Scientist: The target is a DUF4258 domain-containing protein from Acrocarpospora.

Target sequence: MSYRAELHSFASAQMKGLPFEAIQALAARTAELIEEPWDAVAVYPDDPSFRRTVFGEFGVVSFHLDDKAEVILIYGVWAG

Starting antibody Fv, heavy chain (HC) and light chain (LC), each numbered sequentially: VH: QVQLVQSGAEVKKPGASVKVSCKASGYTFTNYGMHWVRQAPGQGLEWIGKILPLSGTAHFNQKFEDRATLTVDRSTSTVYMELSSLRSEDTAVYYCAKTGKGYLDYWGQGTTVTVSS VL: DIQMTQSPSSLSASVGDRVTITCRTSGNAGNDLAWYQQKPGKAPKLLIYNANILADAVPSRFSGSGSGTDYTLTISSLQPEDFATYYCQHGSDNSLTFGGGTKVEIK

Backbone model:
Amino acid sequence: MSYRAELHSFASAQMKGLPFEAIQALAARTAELIEEPWDAVAVYPDDPSFRRTVFGEFGVVSFHLDDKAEVILIYGVWAG
Amino acid sequence: QVQLVQSGAEVKKPGASVKVSCKASGYTFTNYGMHWVRQAPGQGLEWIGKILPLSGTAHFNQKFEDRATLTVDRSTSTVYMELSSLRSEDTAVYYCAKTGKGYLDYWGQGTTVTVSS
Amino acid sequence: DIQMTQSPSSLSASVGDRVTITCRTSGNAGNDLAWYQQKPGKAPKLLIYNANILADAVPSRFSGSGSGTDYTLTISSLQPEDFATYYCQHGSDNSLTFGGGTKVEIK
């Protein structure tokens, strides 16, 4: 069974301000995370289900892993 | 049962290329990354890179980026690792290994590659 | 990339001894740390994942502990079949690193 990605409304709003190349990079990184969701840096030492990773050279995506449901919930997108 | 079966031993001369196969069975091939790790005689484990079989995207240890190629054949559940411009220091056992949740849970039997004049 | 410093590089021990091997990471590994056992001529075998979870069919004398940058593999009572080389491993952001290994030899 493979993970699926979901967008929180905050992340959707943050994406509206991104150039097309950044959206493409985010989509590409999300596709990789669906195959390997744990391949990102843990945000909190005591709760490794919250992770963040870079997408391309554009910014950082933050997400929550629900291993039981196999869901990646993207809740933050920050471009530099 | 998860099984990773690699192609047989290779003897090569310096400057040649080698292509090692890794055939997967017993799991959904496109759900998990496939990693390549080598071990020179008497040395530790060295990560070469990985391929994500669904997308075909590959990532490499910078040391190998200019000489290594990873490809996938989804119809046969097989990953290929090619290393070009071989040197004697590339003599090693080459392993494929399937990722789990951030770890390599199943390993192939290893393929010995010997590079000698 | 997070770099891994494993110590000791080798040790000699007797059957029944408690053996401790450490792995220090250059940055917070987030408990994404695995331990592998390798016997001569064989592929590595996963022992511990997520710093402290035993893999299937691994004897309970093996345990993992640690967090942040400091991780430990412990063998509570060394058995003859435990003479092997042990590796720690971390990976994130499309990169993966092994420790240098610890060879456990019979005394």

All structures and binding outcomes here are computed, not measured.

The first trial puts valine in place of LC Gly91, which grazes target Asp39, and aspartate in place of LC Ser92, which rests on target Ala40. What happens?

Colleague: The pair is expected to hurt badly, and no reliable pose emerges. Valine may crowd the loop, or the added acid may repel target Asp39. The starting design remains the incumbent.

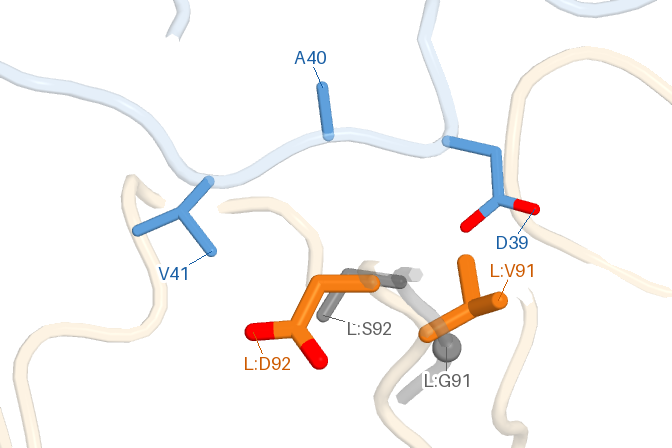
LC Ser92 to aspartate and Gly91 to valine near target Asp39, Ala40 and Val41, with old side chains gray, new ones orange and target residues blue. The close-ups each come from a single predicted structure, whose polar contacts are dashed; the description keeps to bonds found in a majority of the models.

Scientist: What about glutamine in place of HC Asn31 and tyrosine in place of HC Gly100? The asparagine brushes target Met1, Ser2 and Glu35, and the glycine brushes target Trp38.

Colleague: They are predicted to be tolerated, with no real gain, so neither is kept. Gln31 forms a backbone hydrogen bond with target Met1, while Tyr100 finds no steady partner. Hydrogen bonds to target Glu35 and Glu36 disappear elsewhere, perhaps offsetting the new one.

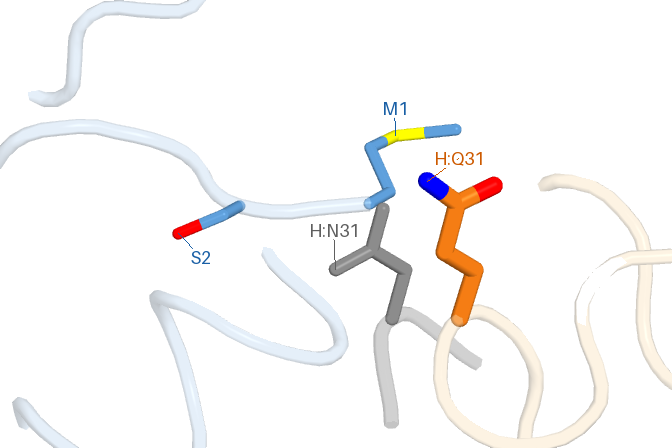
HC Asn31 to glutamine, with target Met1 and Ser2.

Scientist: HC Leu52 lies against target Glu32, Glu35 and Glu36, and LC Asn94 hydrogen-bonds to target Glu32 and, through backbone, Asp39. Suppose valine replaces the first and tyrosine the second?

Colleague: That ranks far lower, without a trustworthy pose. Valine may be too short to cover the glutamate side chains, and tyrosine may fit poorly in a polar site.

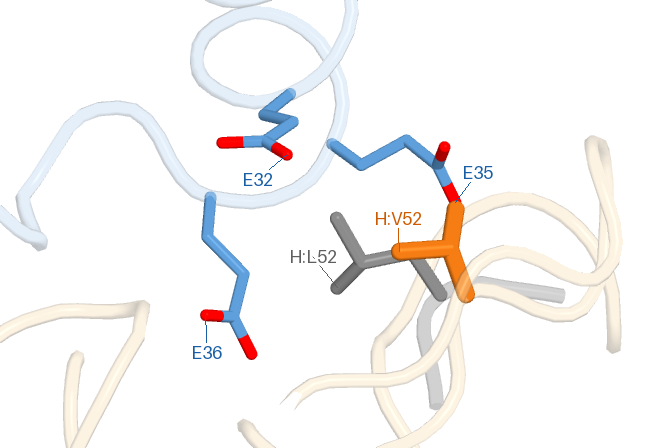
HC Leu52 to valine, overlaid on the earlier pose, with target Glu32, Glu35 and Glu36.

Scientist: Next is serine in place of LC Asp32, which forms a salt bridge with target Arg51, and arginine in place of LC Asn94, the partner of target Glu32 and Asp39.

Colleague: These are predicted to diminish binding, so the incumbent stays. The pose is uncertain. Serine cannot supply the charge that pairs with target Arg51, which may be the cost.

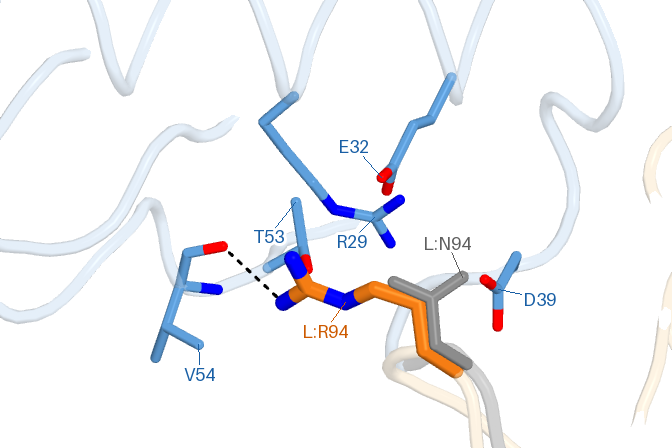
LC Asn94 to arginine, with target Arg29, Glu32, Asp39, Thr53 and Val54.

Scientist: And arginine in place of LC Asn94 again, now with lysine in place of HC Leu54? That leucine packs against target Glu35 and makes a backbone hydrogen bond to it.

Colleague: This pair is predicted to boost binding and becomes the incumbent. LC Arg94 gives up target Glu32 but keeps the backbone bond to Asp39, hydrogen-bonds to Thr53 and the Val54 backbone, and lies against Arg29 despite their like charges. HC Lys54 still packs on target Glu35. LC Asn28 also gains contacts with target Ala42 and Pro45, while HC His35 and Ser55 each lose a hydrogen bond. Arginine's reach and lysine's charge beside an acidic helix could both contribute. The contrast with the previous trial hints that LC Asp32 matters.

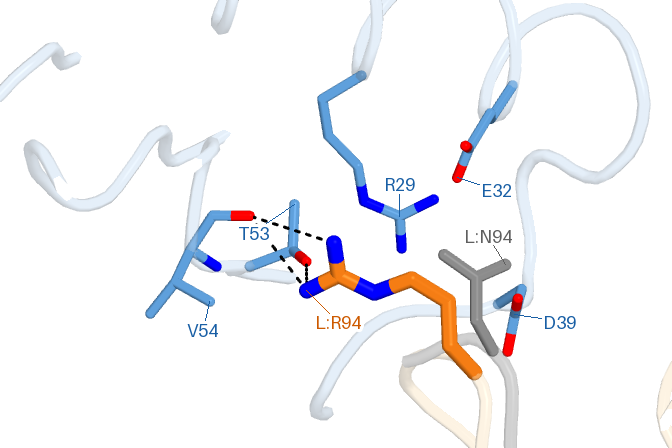
LC Asn94 to arginine, with target Arg29, Glu32, Asp39, Thr53 and Val54.

Scientist: How about threonine in place of HC Pro53, which only skims target Glu35, and isoleucine in place of LC Leu33, which has no steady target contact?

Colleague: They are expected to help, and both join Lys54 and Arg94 in the incumbent. Thr53 still only skims Glu35 and Ile33 stays off the target, so contacts don't explain the gain. The loops may settle differently.

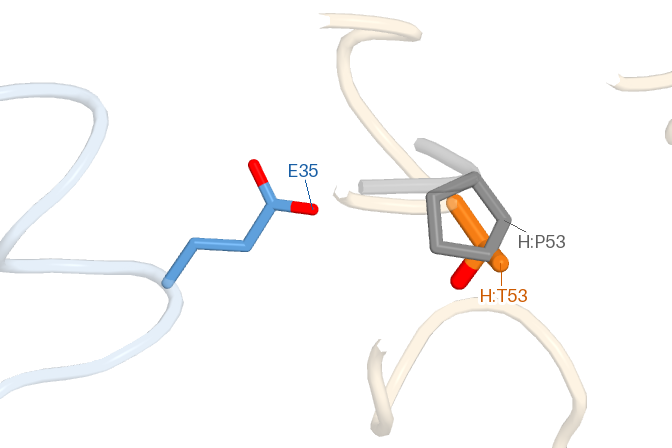
HC Pro53 to threonine, with target Glu35.

Scientist: HC Lys50 forms salt bridges with target Glu36 and Asp39, and HC Ser55 hydrogen-bonds to target Glu35. What if they become asparagine and arginine, respectively?

Colleague: The design ranks much lower and has no dependable pose. Neutral asparagine cannot balance those acids, and a positive charge at 55 apparently doesn't compensate.

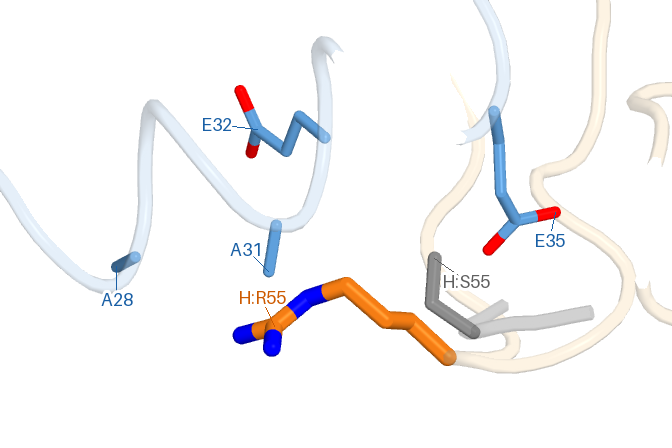
HC Ser55 to arginine, with target Ala28, Ala31, Glu32 and Glu35.

Scientist: Then take arginine in place of HC Lys50, at those same acids, with tyrosine in place of LC Asp32, the partner of target Arg51.

Colleague: That is predicted to be very damaging. Arg50 keeps the salt bridges, but Tyr32 merely grazes target Arg51, Leu65 and Asp67. The pose shifts, and despite some new contacts, hydrogen bonds to target Glu32, Glu35 and Ala42 go. Losing Asp32's charge is a plausible cause, though the larger arginine may contribute.

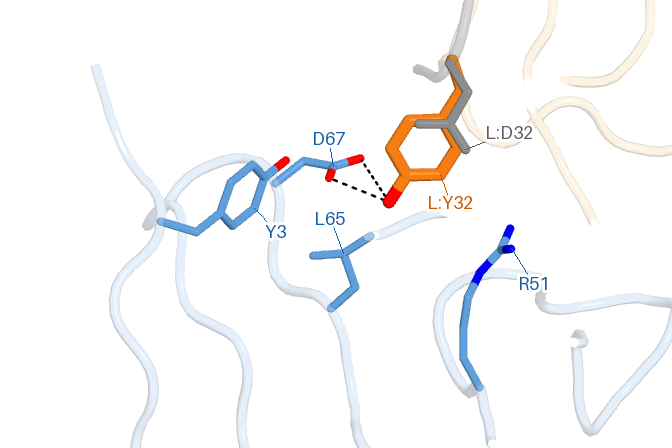
LC Asp32 to tyrosine, with the old binder overlaid on the new pose, near target Tyr3, Arg51, Leu65 and Asp67.

Scientist: What of isoleucine in place of HC Leu52, which covers target Glu32, Glu35 and Glu36, and phenylalanine in place of HC Gly100, just touching target Trp38?

Colleague: Predicted binding diminishes sharply. Ile52 packs only on Glu32, Phe100 makes no lasting contact, and contacts with target Glu35, Ala42 and Pro48 fall away elsewhere. Since tyrosine at 100 is tolerated in an earlier pair, suspicion falls on isoleucine, which, like valine, branches closer to the backbone than leucine.

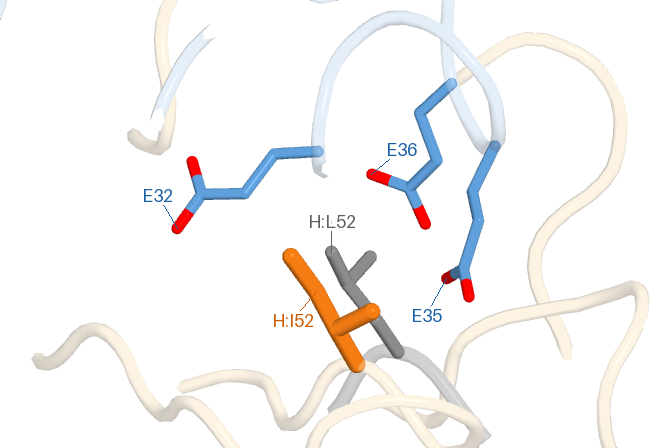
HC Leu52 to isoleucine, with target Glu32, Glu35 and Glu36.

Scientist: Now alanine in place of HC Gly33, which grazes target Glu36, and glycine in place of LC Arg94, which contacts target Arg29, Asp39, Thr53 and Val54.

Colleague: Those are expected to hurt a great deal. Ala33 still only grazes Glu36, while Gly94 retains just the backbone bond to Asp39. Packing on target Ala40 and Pro48 also goes. The missing arginine side chain is the likelier cause.

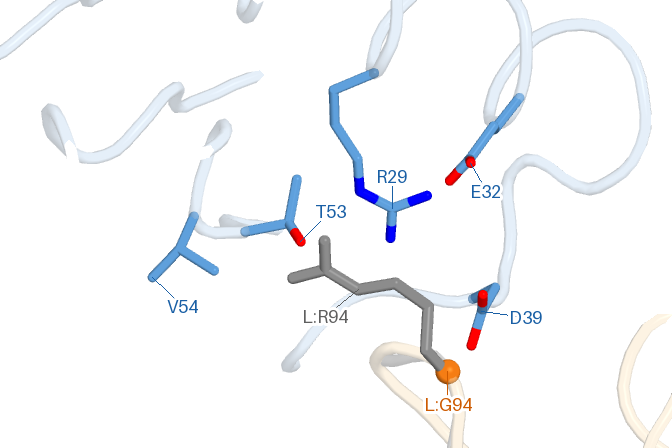
LC Arg94 to glycine, with target Arg29, Glu32, Asp39, Thr53 and Val54.

Scientist: HC Asn31 brushes target Met1, and LC Asn31 rests on target Pro48. How do phenylalanine at the first and tyrosine at the second fare?

Colleague: They rank far below the incumbent. Phe31 packs on Met1, and Tyr31 trades Pro48 for target Pro45 and Asp46. These contacts don't readily explain the drop, and show that added packing need not improve predicted binding.

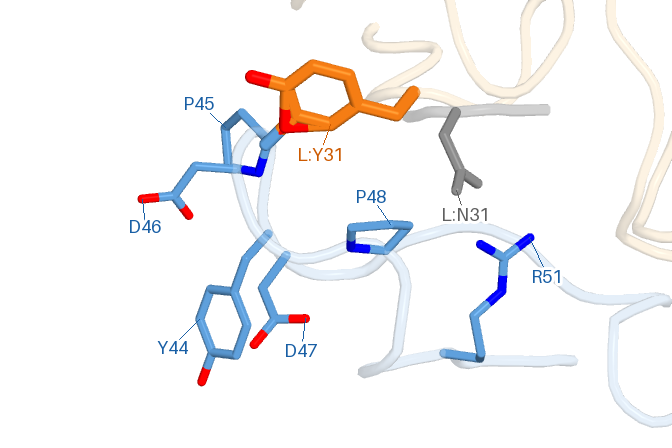
LC Asn31 to tyrosine, with target Tyr44 through Pro48 and Arg51.

Scientist: Consider lysine in place of HC Gly100, which skims target Trp38, and alanine in place of HC Lys101, which packs on Trp38 and forms a salt bridge with target Asp67.

Colleague: The swap is predicted to be severely damaging, leaving no credible pose. A lysine one position earlier probably cannot reproduce that packing and charge pairing.

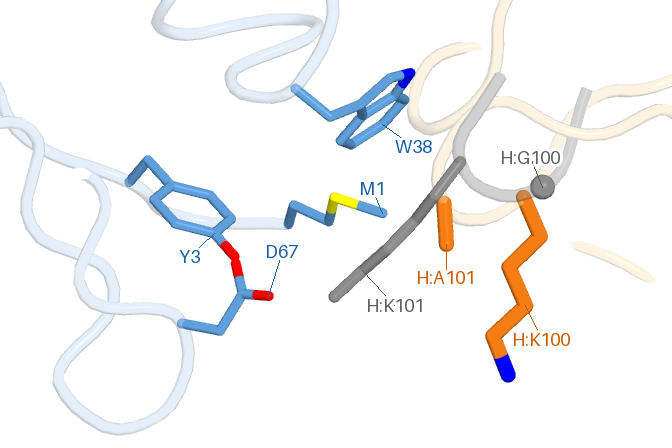
HC Lys101 to alanine and Gly100 to lysine, overlaid on the earlier pose, with target Met1, Tyr3, Trp38 and Asp67.

Scientist: What about arginine in place of HC Ser55, which bonds to target Glu35, with glycine in place of LC Arg94, which reaches target Arg29, Thr53 and Val54?

Colleague: A large loss of binding is predicted. Arg55 packs on target Ala31 instead of pairing with Glu35, and Gly94 again holds only the backbone bond to target Asp39. Both positions give up hydrogen bonds, so either could be responsible.

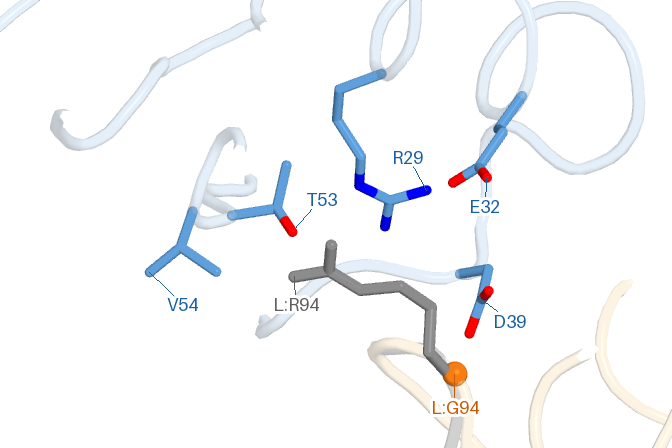
LC Arg94 to glycine, with target Arg29, Glu32, Asp39, Thr53 and Val54.

Scientist: Suppose histidine goes in place of HC Lys101, the partner of target Trp38 and Asp67, and phenylalanine in place of LC Asn28, which bonds to the target's Ala42 backbone and packs on Pro45?

Colleague: That variant ranks much lower, and its placement is unresolved. Histidine is shorter than lysine and mostly uncharged, while phenylalanine's side chain cannot hydrogen-bond, so both sites may suffer.

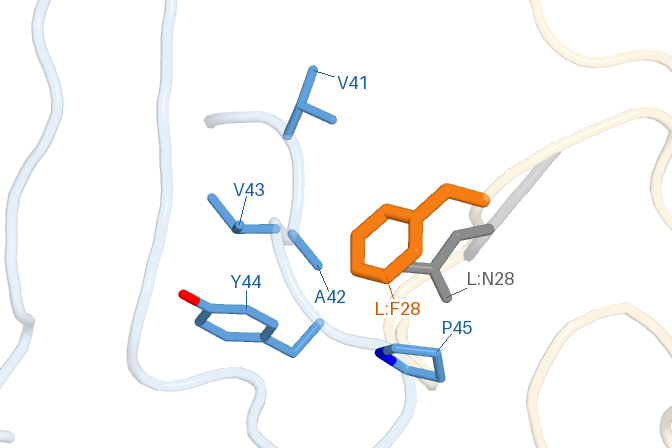
LC Asn28 to phenylalanine, overlaid on the earlier pose, with target Val41 through Pro45.

Scientist: And phenylalanine in place of LC Asn31, on target Pro48, with glutamine in place of LC Arg94, by target Arg29, Thr53 and Val54?

Colleague: Expect them to hurt heavily, with no convincing pose predicted. Glutamine may lack arginine's reach, and a ring at LC 31 may be too bulky.

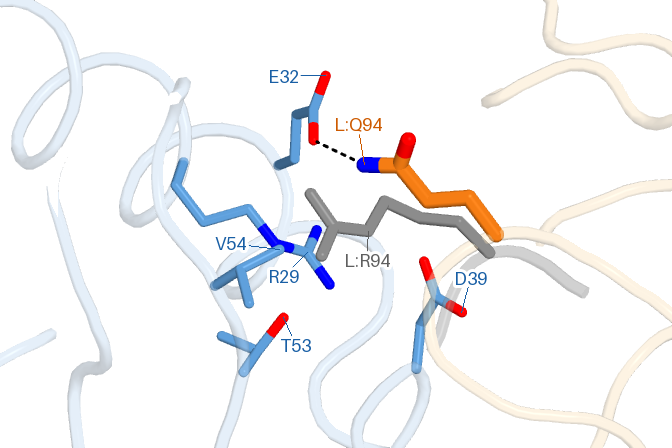
LC Arg94 to glutamine, with target Arg29, Glu32, Asp39, Thr53 and Val54.

Scientist: How about aspartate in place of HC Thr99, now only grazing target Glu36, and threonine in place of LC Asn31, on target Pro48?

Colleague: The pair ranks about level, so the incumbent stands. Asp99 hydrogen-bonds to target Trp38 but sits near the like charge of Glu36, effects that may cancel. Thr31 lightly touches target Pro45 and Pro48, and LC Asn28 stops packing on Pro45. Small side chains seem easier to accommodate at LC 31 than rings.

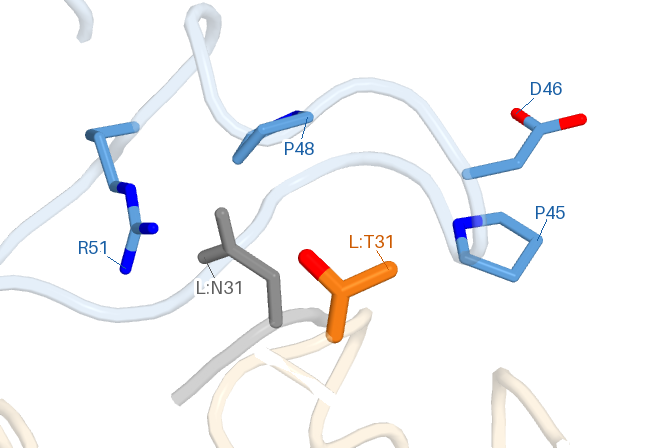
LC Asn31 to threonine, with target Pro45, Asp46, Pro48 and Arg51.

Scientist: Take tyrosine in place of HC Lys101, at target Trp38 and Asp67, and tryptophan in place of LC Asn28, at target Ala42 and Pro45.

Colleague: They are predicted to be highly damaging, and no pose is secure. Tyrosine cannot replace the salt bridge, and tryptophan may crowd its site. Every trial removing Lys101 ranks far lower, though always with a second substitution.

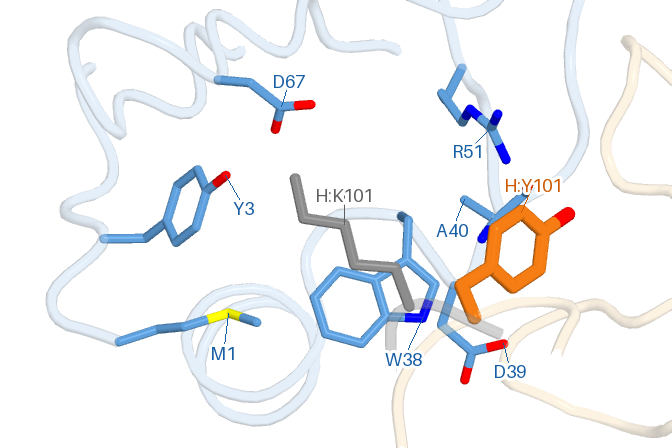
HC Lys101 to tyrosine, overlaid on the earlier pose, with target residues including Trp38 and Asp67.

Scientist: What happens with glycine in place of HC Asn31, which brushes target Met1, and serine in place of LC Arg94, which contacts target Arg29, Asp39, Thr53 and Val54?

Colleague: Binding is predicted to diminish greatly. Gly31 still brushes Met1. Ser94 keeps the backbone bond to Asp39 and adds another hydrogen bond there, but loses the other partners, suggesting again that reach matters.

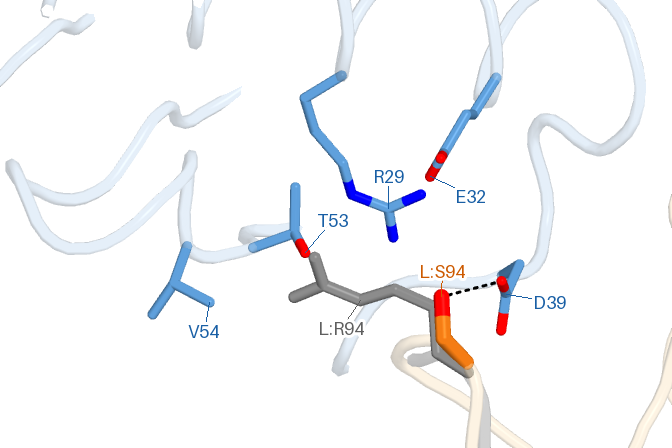
LC Arg94 to serine, with target Arg29, Glu32, Asp39, Thr53 and Val54.

Scientist: Which design is best overall?

Colleague: The incumbent carrying HC Thr53 and Lys54 with LC Ile33 and Arg94. It ranks far higher than the start, and its predicted interface is confident.

Final sequence: VH: QVQLVQSGAEVKKPGASVKVSCKASGYTFTNYGMHWVRQAPGQGLEWIGKILTKSGTAHFNQKFEDRATLTVDRSTSTVYMELSSLRSEDTAVYYCAKTGKGYLDYWGQGTTVTVSS VL: DIQMTQSPSSLSASVGDRVTITCRTSGNAGNDIAWYQQKPGKAPKLLIYNANILADAVPSRFSGSGSGTDYTLTISSLQPEDFATYYCQHGSDRSLTFGGGTKVEIK

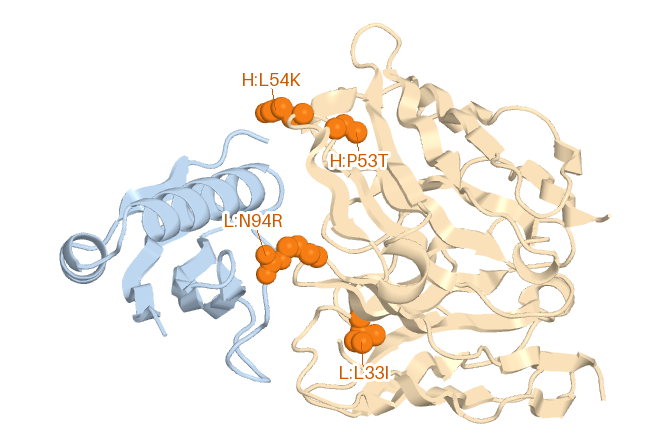
The final complex, with the target pale blue, the binder pale orange and side chains that differ from the start as orange spheres.

Scientist: So what does this target want from a binder?

Colleague: The predictions favor matched charges: HC Lys50 for target Glu36 and Asp39, HC Lys101 for target Asp67 and Trp38, and LC Asp32 and Asp93 for target Arg51 and Arg29, respectively. Along the target's acidic helix, they favor leucine's shape at HC 52, lysine at HC 54, and hydrogen bonds from HC Ser55 and His59. LC 94 suits a long arginine reaching target Thr53 and Val54, and LC 28 and 31 suit small polar residues beside the target's proline-containing loop.

They disfavor removing the salt bridges, putting valine or isoleucine at HC 52, shortening LC Arg94, and placing aromatic rings at LC 28, 31 or 32. Because substitutions come in pairs, each single-position preference remains an inference.